# Side-chain substitutions in a minibinder for a Vibrio DsbA-family protein

A histidine stood out at the binding site, at the head of a run of hydrophobic residues along a β-strand. It belonged to the target, a predicted dithiol-disulfide isomerase of the DsbA family from Vibrio. Nothing here was measured: the structures were computed, and every statement about binding was inferred from them.

Target sequence: MKKLRIDILSDLVCPWCFIGYTRLEKVLAQLRIDKHLQPEIHWHPFELNPTLPAGGEILNQHLQTKYQMTAQQRQLSQQKITKLGNELGIHFQFTADMRIYNTRKAHQLMMWAARSQQQTPFQKALFLAYFQEGQIMDDTDTLLDIAVAQGLDRRDCRRVLTDPGWSSAVVQTEKQWLEAGIQAVPAMIIEQHILLNGAQPITELHDTLDGLIDTLPSLH

Starting binder sequence: LRIELLDKGKNSGLEFDLDTDDPNAEESLKRQYKRNKKIAKEKKASKETVKIAKWIFKALMLIAKKKQ

In the starting model, the first strand of the 68-residue binder paired with this target strand, with backbone hydrogen bonds from binder Leu6 to target His193 and from binder Glu4 to target Leu195. A binder loop met target Ala180, and the binder's second helix lay across target Ile194 and the stretch from Asp207 to Leu219. Below, all residues numbered 180 or higher belong to the target.

## Mutant 1: leucine 6 to tyrosine

Changing binder leucine 6 to tyrosine was predicted to be harmful. Besides pairing with the backbone of His193, the leucine had rested against Ile182, Ile189 and His193. The mutant could not be placed reliably, perhaps because a rigid ring with a polar tip fitted this largely aliphatic patch poorly. The starting design remained the running best.

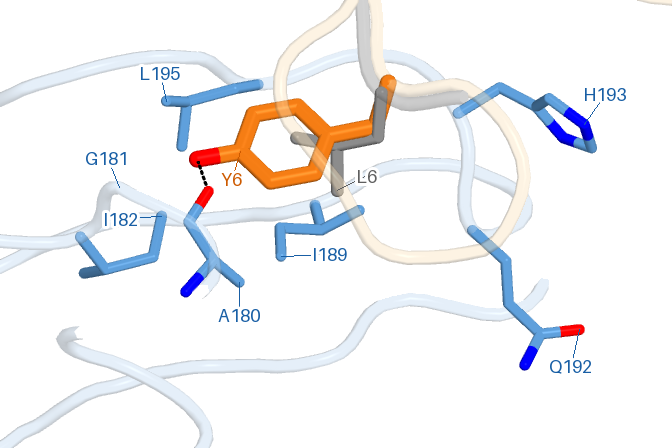
Leucine 6 to tyrosine, with the old side chain in gray, the new one in orange and target residues, including Ile182, Ile189 and His193, in blue. Here and below, any dashes link polar atoms that lie close in one sampled model; only those that persist from model to model count as bonds in the text.

## Mutant 2: glycine 9 to tyrosine

The substitution of glycine 9 to tyrosine lowered predicted affinity. This binder loop residue had only grazed Ala180, and the mutant's position on the target was uncertain. Glycine allows backbone angles that other residues resist, so the loop may have needed its flexibility or its small size. Gly9 was kept.

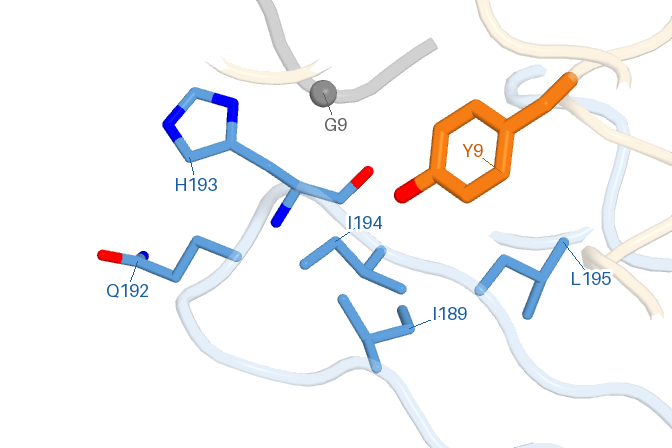
Glycine 9 to tyrosine, overlaid on the earlier design's pose, with target Ile189 and Gln192 to Leu195.

## Mutant 3: leucine 5 to asparagine

Predicted binding was far weaker after leucine 5 was changed to asparagine. The leucine, in the binder's first strand, had lain against Ile194, whereas the mutant yielded no dependable arrangement. Asparagine is polar and a poor strand former, so it may have cost both hydrophobic contact and strand stability. The substitution was discarded.

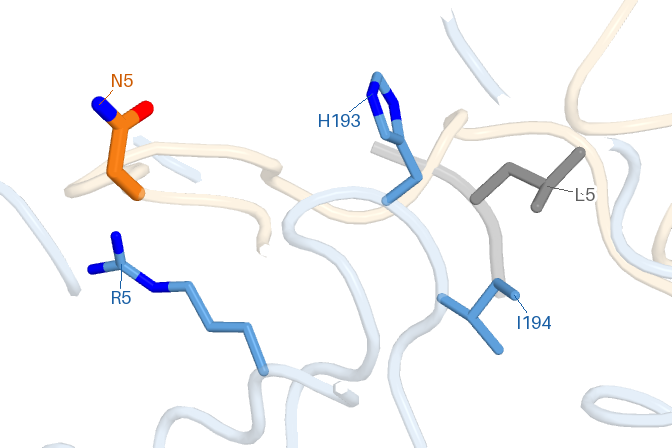
Leucine 5 to asparagine, overlaid on the earlier design's pose, with target Arg5, His193 and Ile194.

## Mutant 4: leucine 1 to isoleucine

With leucine 1 changed to isoleucine, the design ranked better and became the running best. At the start of the binder's first strand, leucine had merely brushed Gln200, Glu204 and Thr208. Isoleucine settled against Glu204 and Thr208, although binder Leu5 lost its contact with Ile194. Branching at the β-carbon favors strands and may have brought nonpolar surface closer to the target helix.

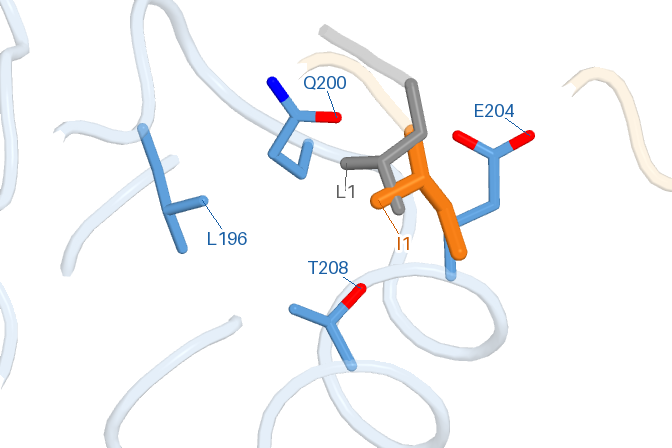
Leucine 1 to isoleucine, with target Leu196, Gln200, Glu204 and Thr208.

## Mutant 5: isoleucine 3 to methionine and isoleucine 56 to tryptophan

Together, isoleucine 3 to methionine and isoleucine 56 to tryptophan were expected to reduce affinity sharply. Ile3, in the binder's strand, had contacted Leu196 and Thr208, while Ile56, in its second helix, had contacted Ile194. No trustworthy complex emerged. The bulky tryptophan may have crowded the interface, but the effects could not be separated, and neither substitution was kept.

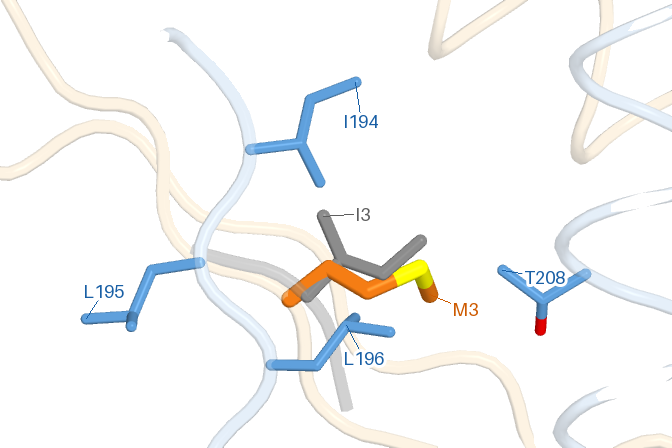
Isoleucine 3 to methionine, with target Ile194, Leu195, Leu196 and Thr208.

## Mutant 6: isoleucine 52 to leucine

The mutant carrying isoleucine 52 to leucine ranked worse and was set aside. From the binder's second helix, either side chain reached His193, Ile194 and Leu219, so the contacts did not explain the difference between these isomers.

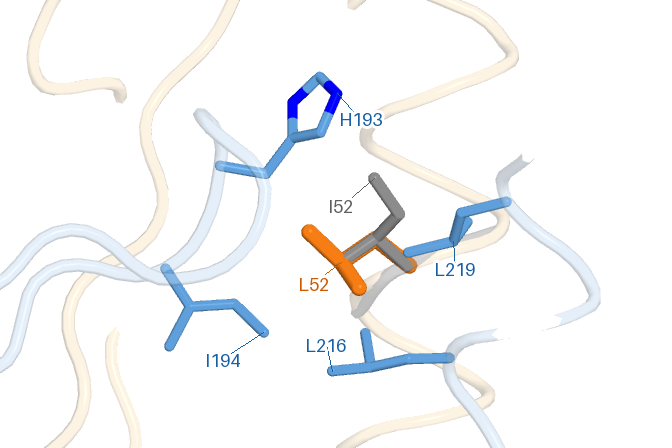
Isoleucine 52 to leucine, with target His193, Ile194, Leu216 and Leu219.

## Mutant 7: isoleucine 1 to tyrosine

Changing binder isoleucine 1 to tyrosine gave much lower predicted affinity. Tyrosine retained the contact with Glu204 but lost that with Thr208. Since leucine had also done less well here, the position seemed to prefer a compact, β-branched shape. Ile1 stayed.

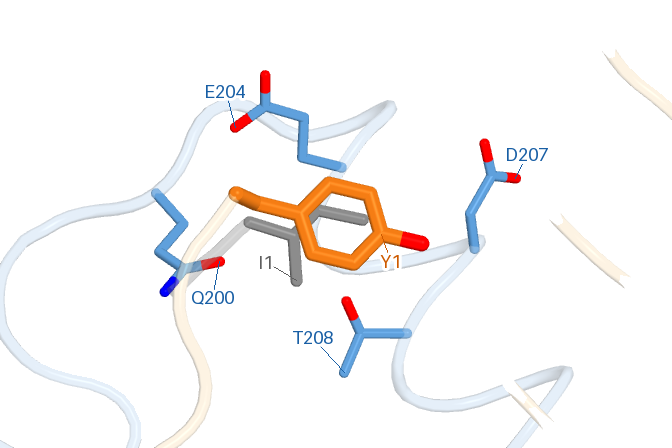
Isoleucine 1 to tyrosine, with target Gln200, Glu204, Asp207 and Thr208.

## Mutant 8: asparagine 11 to valine

The substitution of asparagine 11 to valine was expected to enhance affinity greatly, and it entered the running best. This binder loop residue kept its backbone hydrogen bond with Ala180 and now also lay against Gly181. Glycine leaves its backbone open to close approach, which may have suited a small nonpolar neighbor. Valine may also have stiffened the loop.

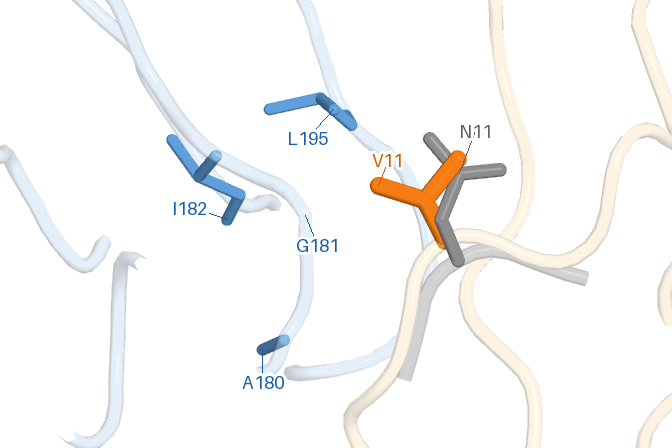
Asparagine 11 to valine, with target Ala180, Gly181, Ile182 and Leu195.

## Mutant 9: arginine 2 to valine

Changing arginine 2 to valine was predicted to be very harmful. The arginine, in the binder's first strand, had made only glancing contact with Leu195 and Leu196, yet the mutant had no well-defined placement. Such slight contacts did not account for the loss, and arginine may instead have supported the binder's own structure. It was retained.

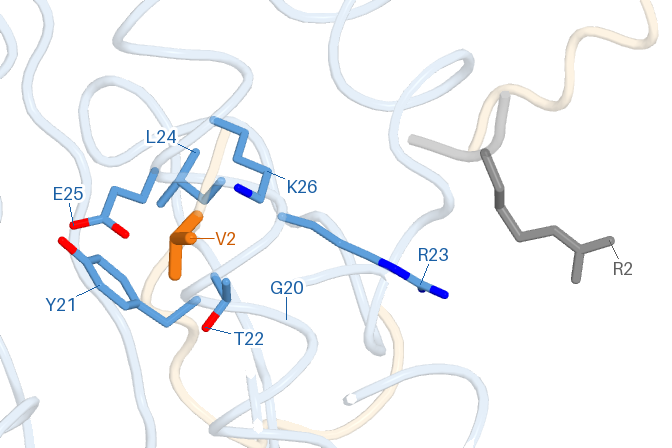
Arginine 2 to valine, overlaid on the earlier design's pose, with target Gly20 to Lys26.

## Mutant 10: isoleucine 52 to alanine

Predicted binding was stronger when binder isoleucine 52 was changed to alanine, giving a new running best. Alanine kept the contact with His193 and gave up Leu219. One helical turn away, binder Trp55 gained contacts with Glu191 and Ile194 and a hydrogen bond to the backbone of Leu212. The smaller side chain probably let the tryptophan settle more closely. That apparently outweighed the loss of Thr208 by binder Ile1 and Ile3, and of Thr215 by binder Ala59.

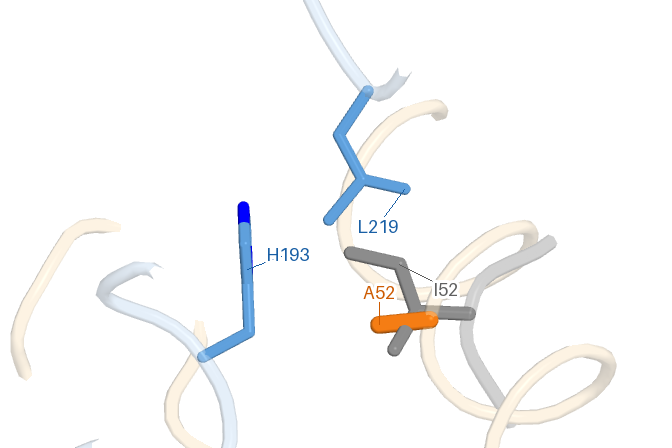
Isoleucine 52 to alanine, with target His193 and Leu219.

## Mutant 11: lysine 58 to aspartate

The substitution of lysine 58 to aspartate was predicted to be harmless but brought no gain, so the running best stood. Either residue leaned on Thr215 from the binder's second helix, suggesting that charge mattered little beside this neutral partner.

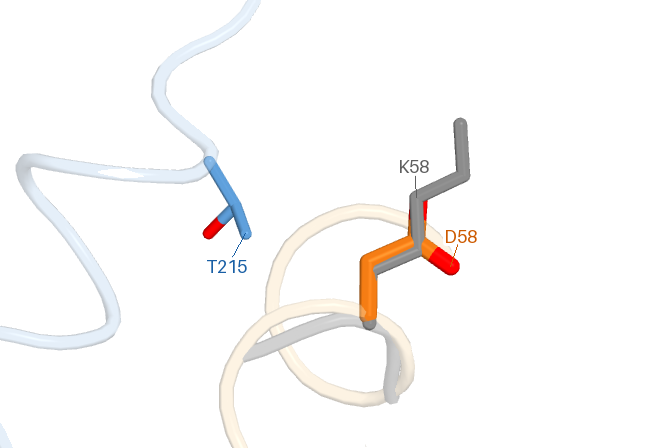
Lysine 58 to aspartate, with target Thr215.

## Mutant 12: alanine 52 to leucine

With binder alanine 52 changed to leucine, the design ranked far worse. Leucine touched Ile194 as well as His193, and binder Ile3 regained Thr208. However, binder Trp55 lost Glu191, Ile194 and its hydrogen bond to Leu212, reversing its gains in mutant 10. This supported the inference that bulk at position 52 obstructed the tryptophan, and Ala52 was kept.

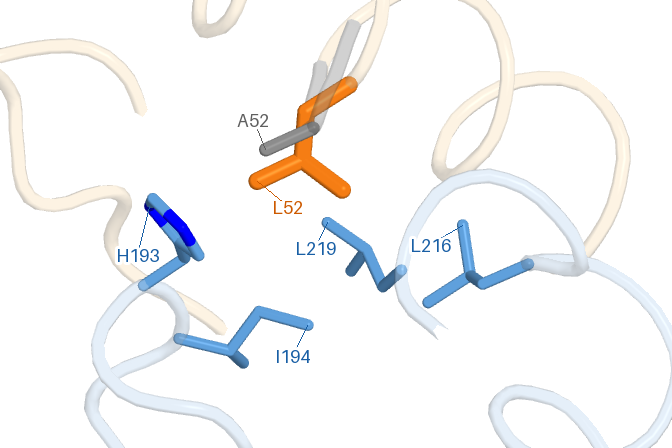
Alanine 52 to leucine, with target His193, Ile194, Leu216 and Leu219.

## Mutant 13: isoleucine 56 to alanine and lysine 58 to aspartate

Combining isoleucine 56 to alanine with lysine 58 to aspartate raised predicted affinity, and both substitutions were carried forward. In the binder's helix, Ala56 scarcely reached Ile194, where isoleucine had rested, while Asp58 maintained the contact with Thr215. Binder Ile3 and Leu5 now met Ile194, although Ile3 lost Leu196 and Trp55 lost Leu219. Because Asp58 alone had been neutral in the same background, Ala56 was the likelier cause, perhaps by letting the binder's strand close over Ile194.

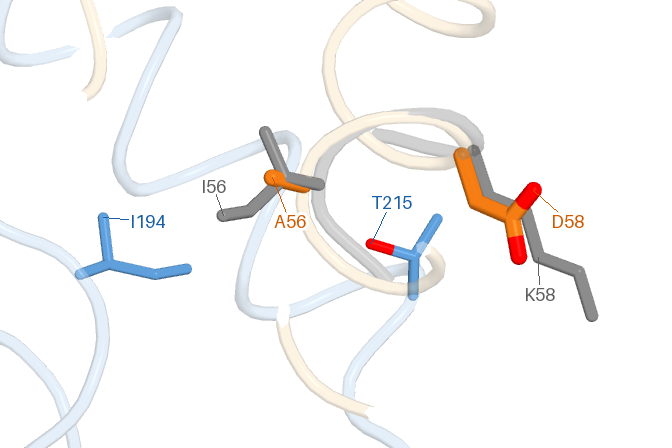
Isoleucine 56 to alanine and lysine 58 to aspartate, with target Ile194 and Thr215.

## Mutant 14: lysine 10 to methionine and isoleucine 63 to arginine

Predicted binding was much weaker with lysine 10 changed to methionine and isoleucine 63 to arginine. Lys10, in the binder's loop, had touched Ala180, and Ile63, in its second helix, had sat against Asp207 and Gly211. The mutant could not be positioned with confidence, so there was no evidence that arginine paired with the acidic Asp207. Either substitution could have been responsible, and both were dropped.

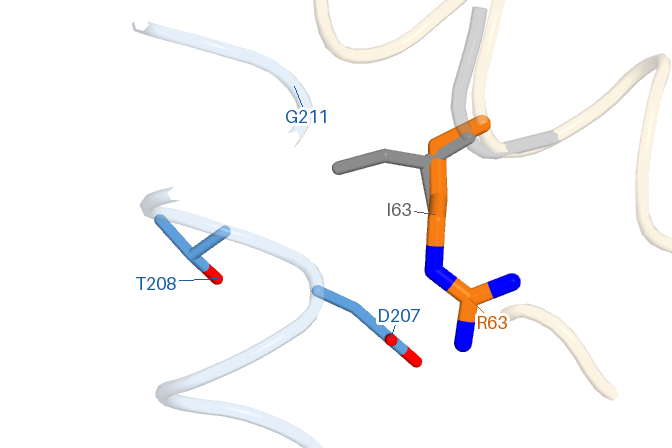
Isoleucine 63 to arginine, overlaid on the earlier design's pose, with target Asp207, Thr208 and Gly211.

## Mutant 15: aspartate 58 to glutamine

Changing binder aspartate 58 to glutamine left predicted affinity about the same. Glutamine preserved the contact with Thr215, and binder Lys51 picked up Pro217 without evident benefit. Positive, negative and neutral polar side chains had thus all been tolerated here. The running best kept Asp58.

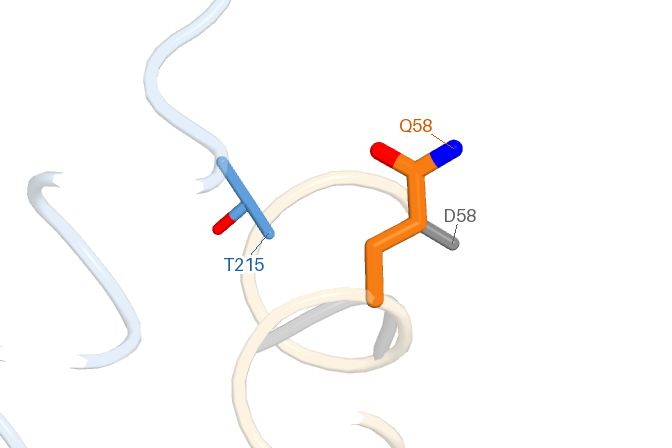
Aspartate 58 to glutamine, with target Thr215.

## Mutant 16: isoleucine 3 to leucine and leucine 6 to methionine

The mutant pairing isoleucine 3 to leucine with leucine 6 to methionine ranked about level with the running best and was not adopted. Both binder strand positions held their earlier contacts, with Leu3 adding Leu196 and Met6 adding Ile182. Binder Leu5 lost Ile194, however, so hydrophobic packing may simply have been redistributed.

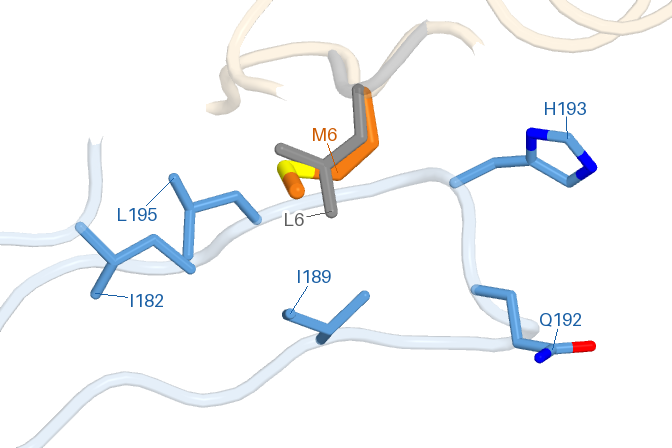
Leucine 6 to methionine in the double mutant, with target Ile182, Ile189, His193 and Leu195.

## Mutant 17: leucine 6 to methionine

On its own, binder leucine 6 to methionine was predicted to be neutral. Methionine kept the contacts with Ile189, His193 and Leu195, reached Ile182 and added a hydrogen bond from its backbone to His193, while binder Leu5 again lost Ile194. A flexible nonpolar chain apparently fitted where tyrosine had not, but it offered no net advantage, and Leu6 remained.

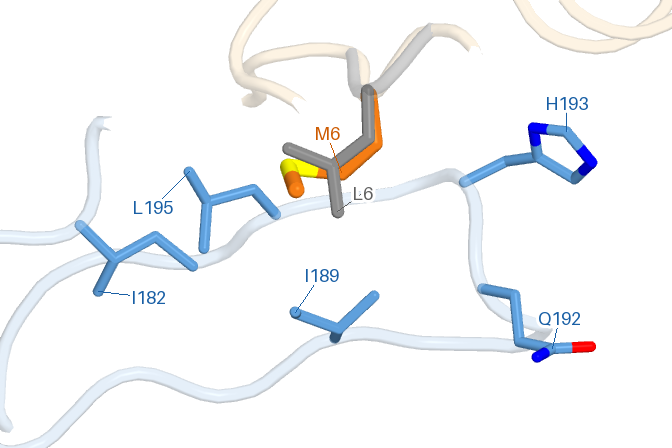
Leucine 6 to methionine alone, with target Ile182, Ile189, His193 and Leu195.

## The final design and what the predictions favored

Mutant 13 was the best design overall. It ranked far better than the start, and its interface was predicted with confidence. It carried leucine 1 to isoleucine, asparagine 11 to valine, isoleucine 52 to alanine, isoleucine 56 to alanine and lysine 58 to aspartate.

Final binder sequence: IRIELLDKGKVSGLEFDLDTDDPNAEESLKRQYKRNKKIAKEKKASKETVKAAKWAFDALMLIAKKKQ

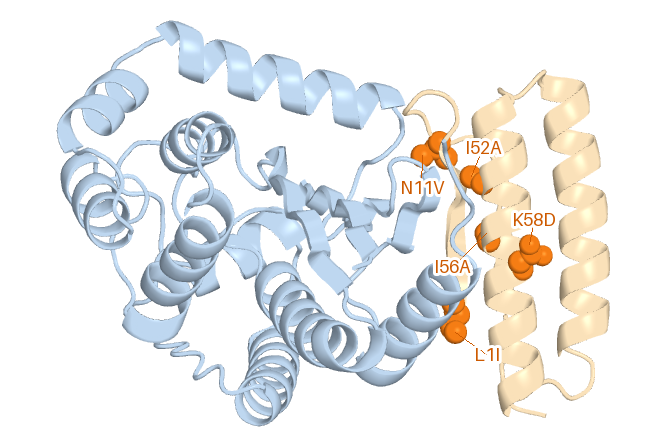
The whole final complex, with the target in pale blue, the binder in pale orange and the side chains that differ from the start as orange spheres.

The predictions favored a binder strand that paired with target His193 and Leu195 through the backbone at positions 6 and 4, with Glu4 also hydrogen bonding to Asn197. Aliphatic side chains supported this pairing: isoleucine at position 1 against Glu204 and Thr208, Ile3 and Leu5 against Ile194, and leucine or methionine at position 6 beside Ile189. In the binder's loop, valine was strongly preferred to asparagine at position 11, next to target Gly181.

On the binder's second helix, the models favored alanine at position 52 and probably at 56, apparently leaving room for Trp55 and the strand to gather around Ile194. Trp55 reached widely, from Glu191 to Pro217, and hydrogen bonded to Leu212 and Thr215. Farther along, binder Ala59, Leu62 and Ile63 lay against the target helix, and Lys66 formed salt bridges with Asp210 and Asp214, although none of these was tested alone. Position 58 accepted every polar residue tried.

The predictions argued against tyrosine at binder positions 1, 6 and 9, asparagine at 5, valine at 2 and leucine at 52. They also disfavored Met3 with Trp56 and Met10 with Arg63, each tested only as a pair. Overall, they favored compact nonpolar side chains around a paired strand, with space left for the tryptophan at position 55.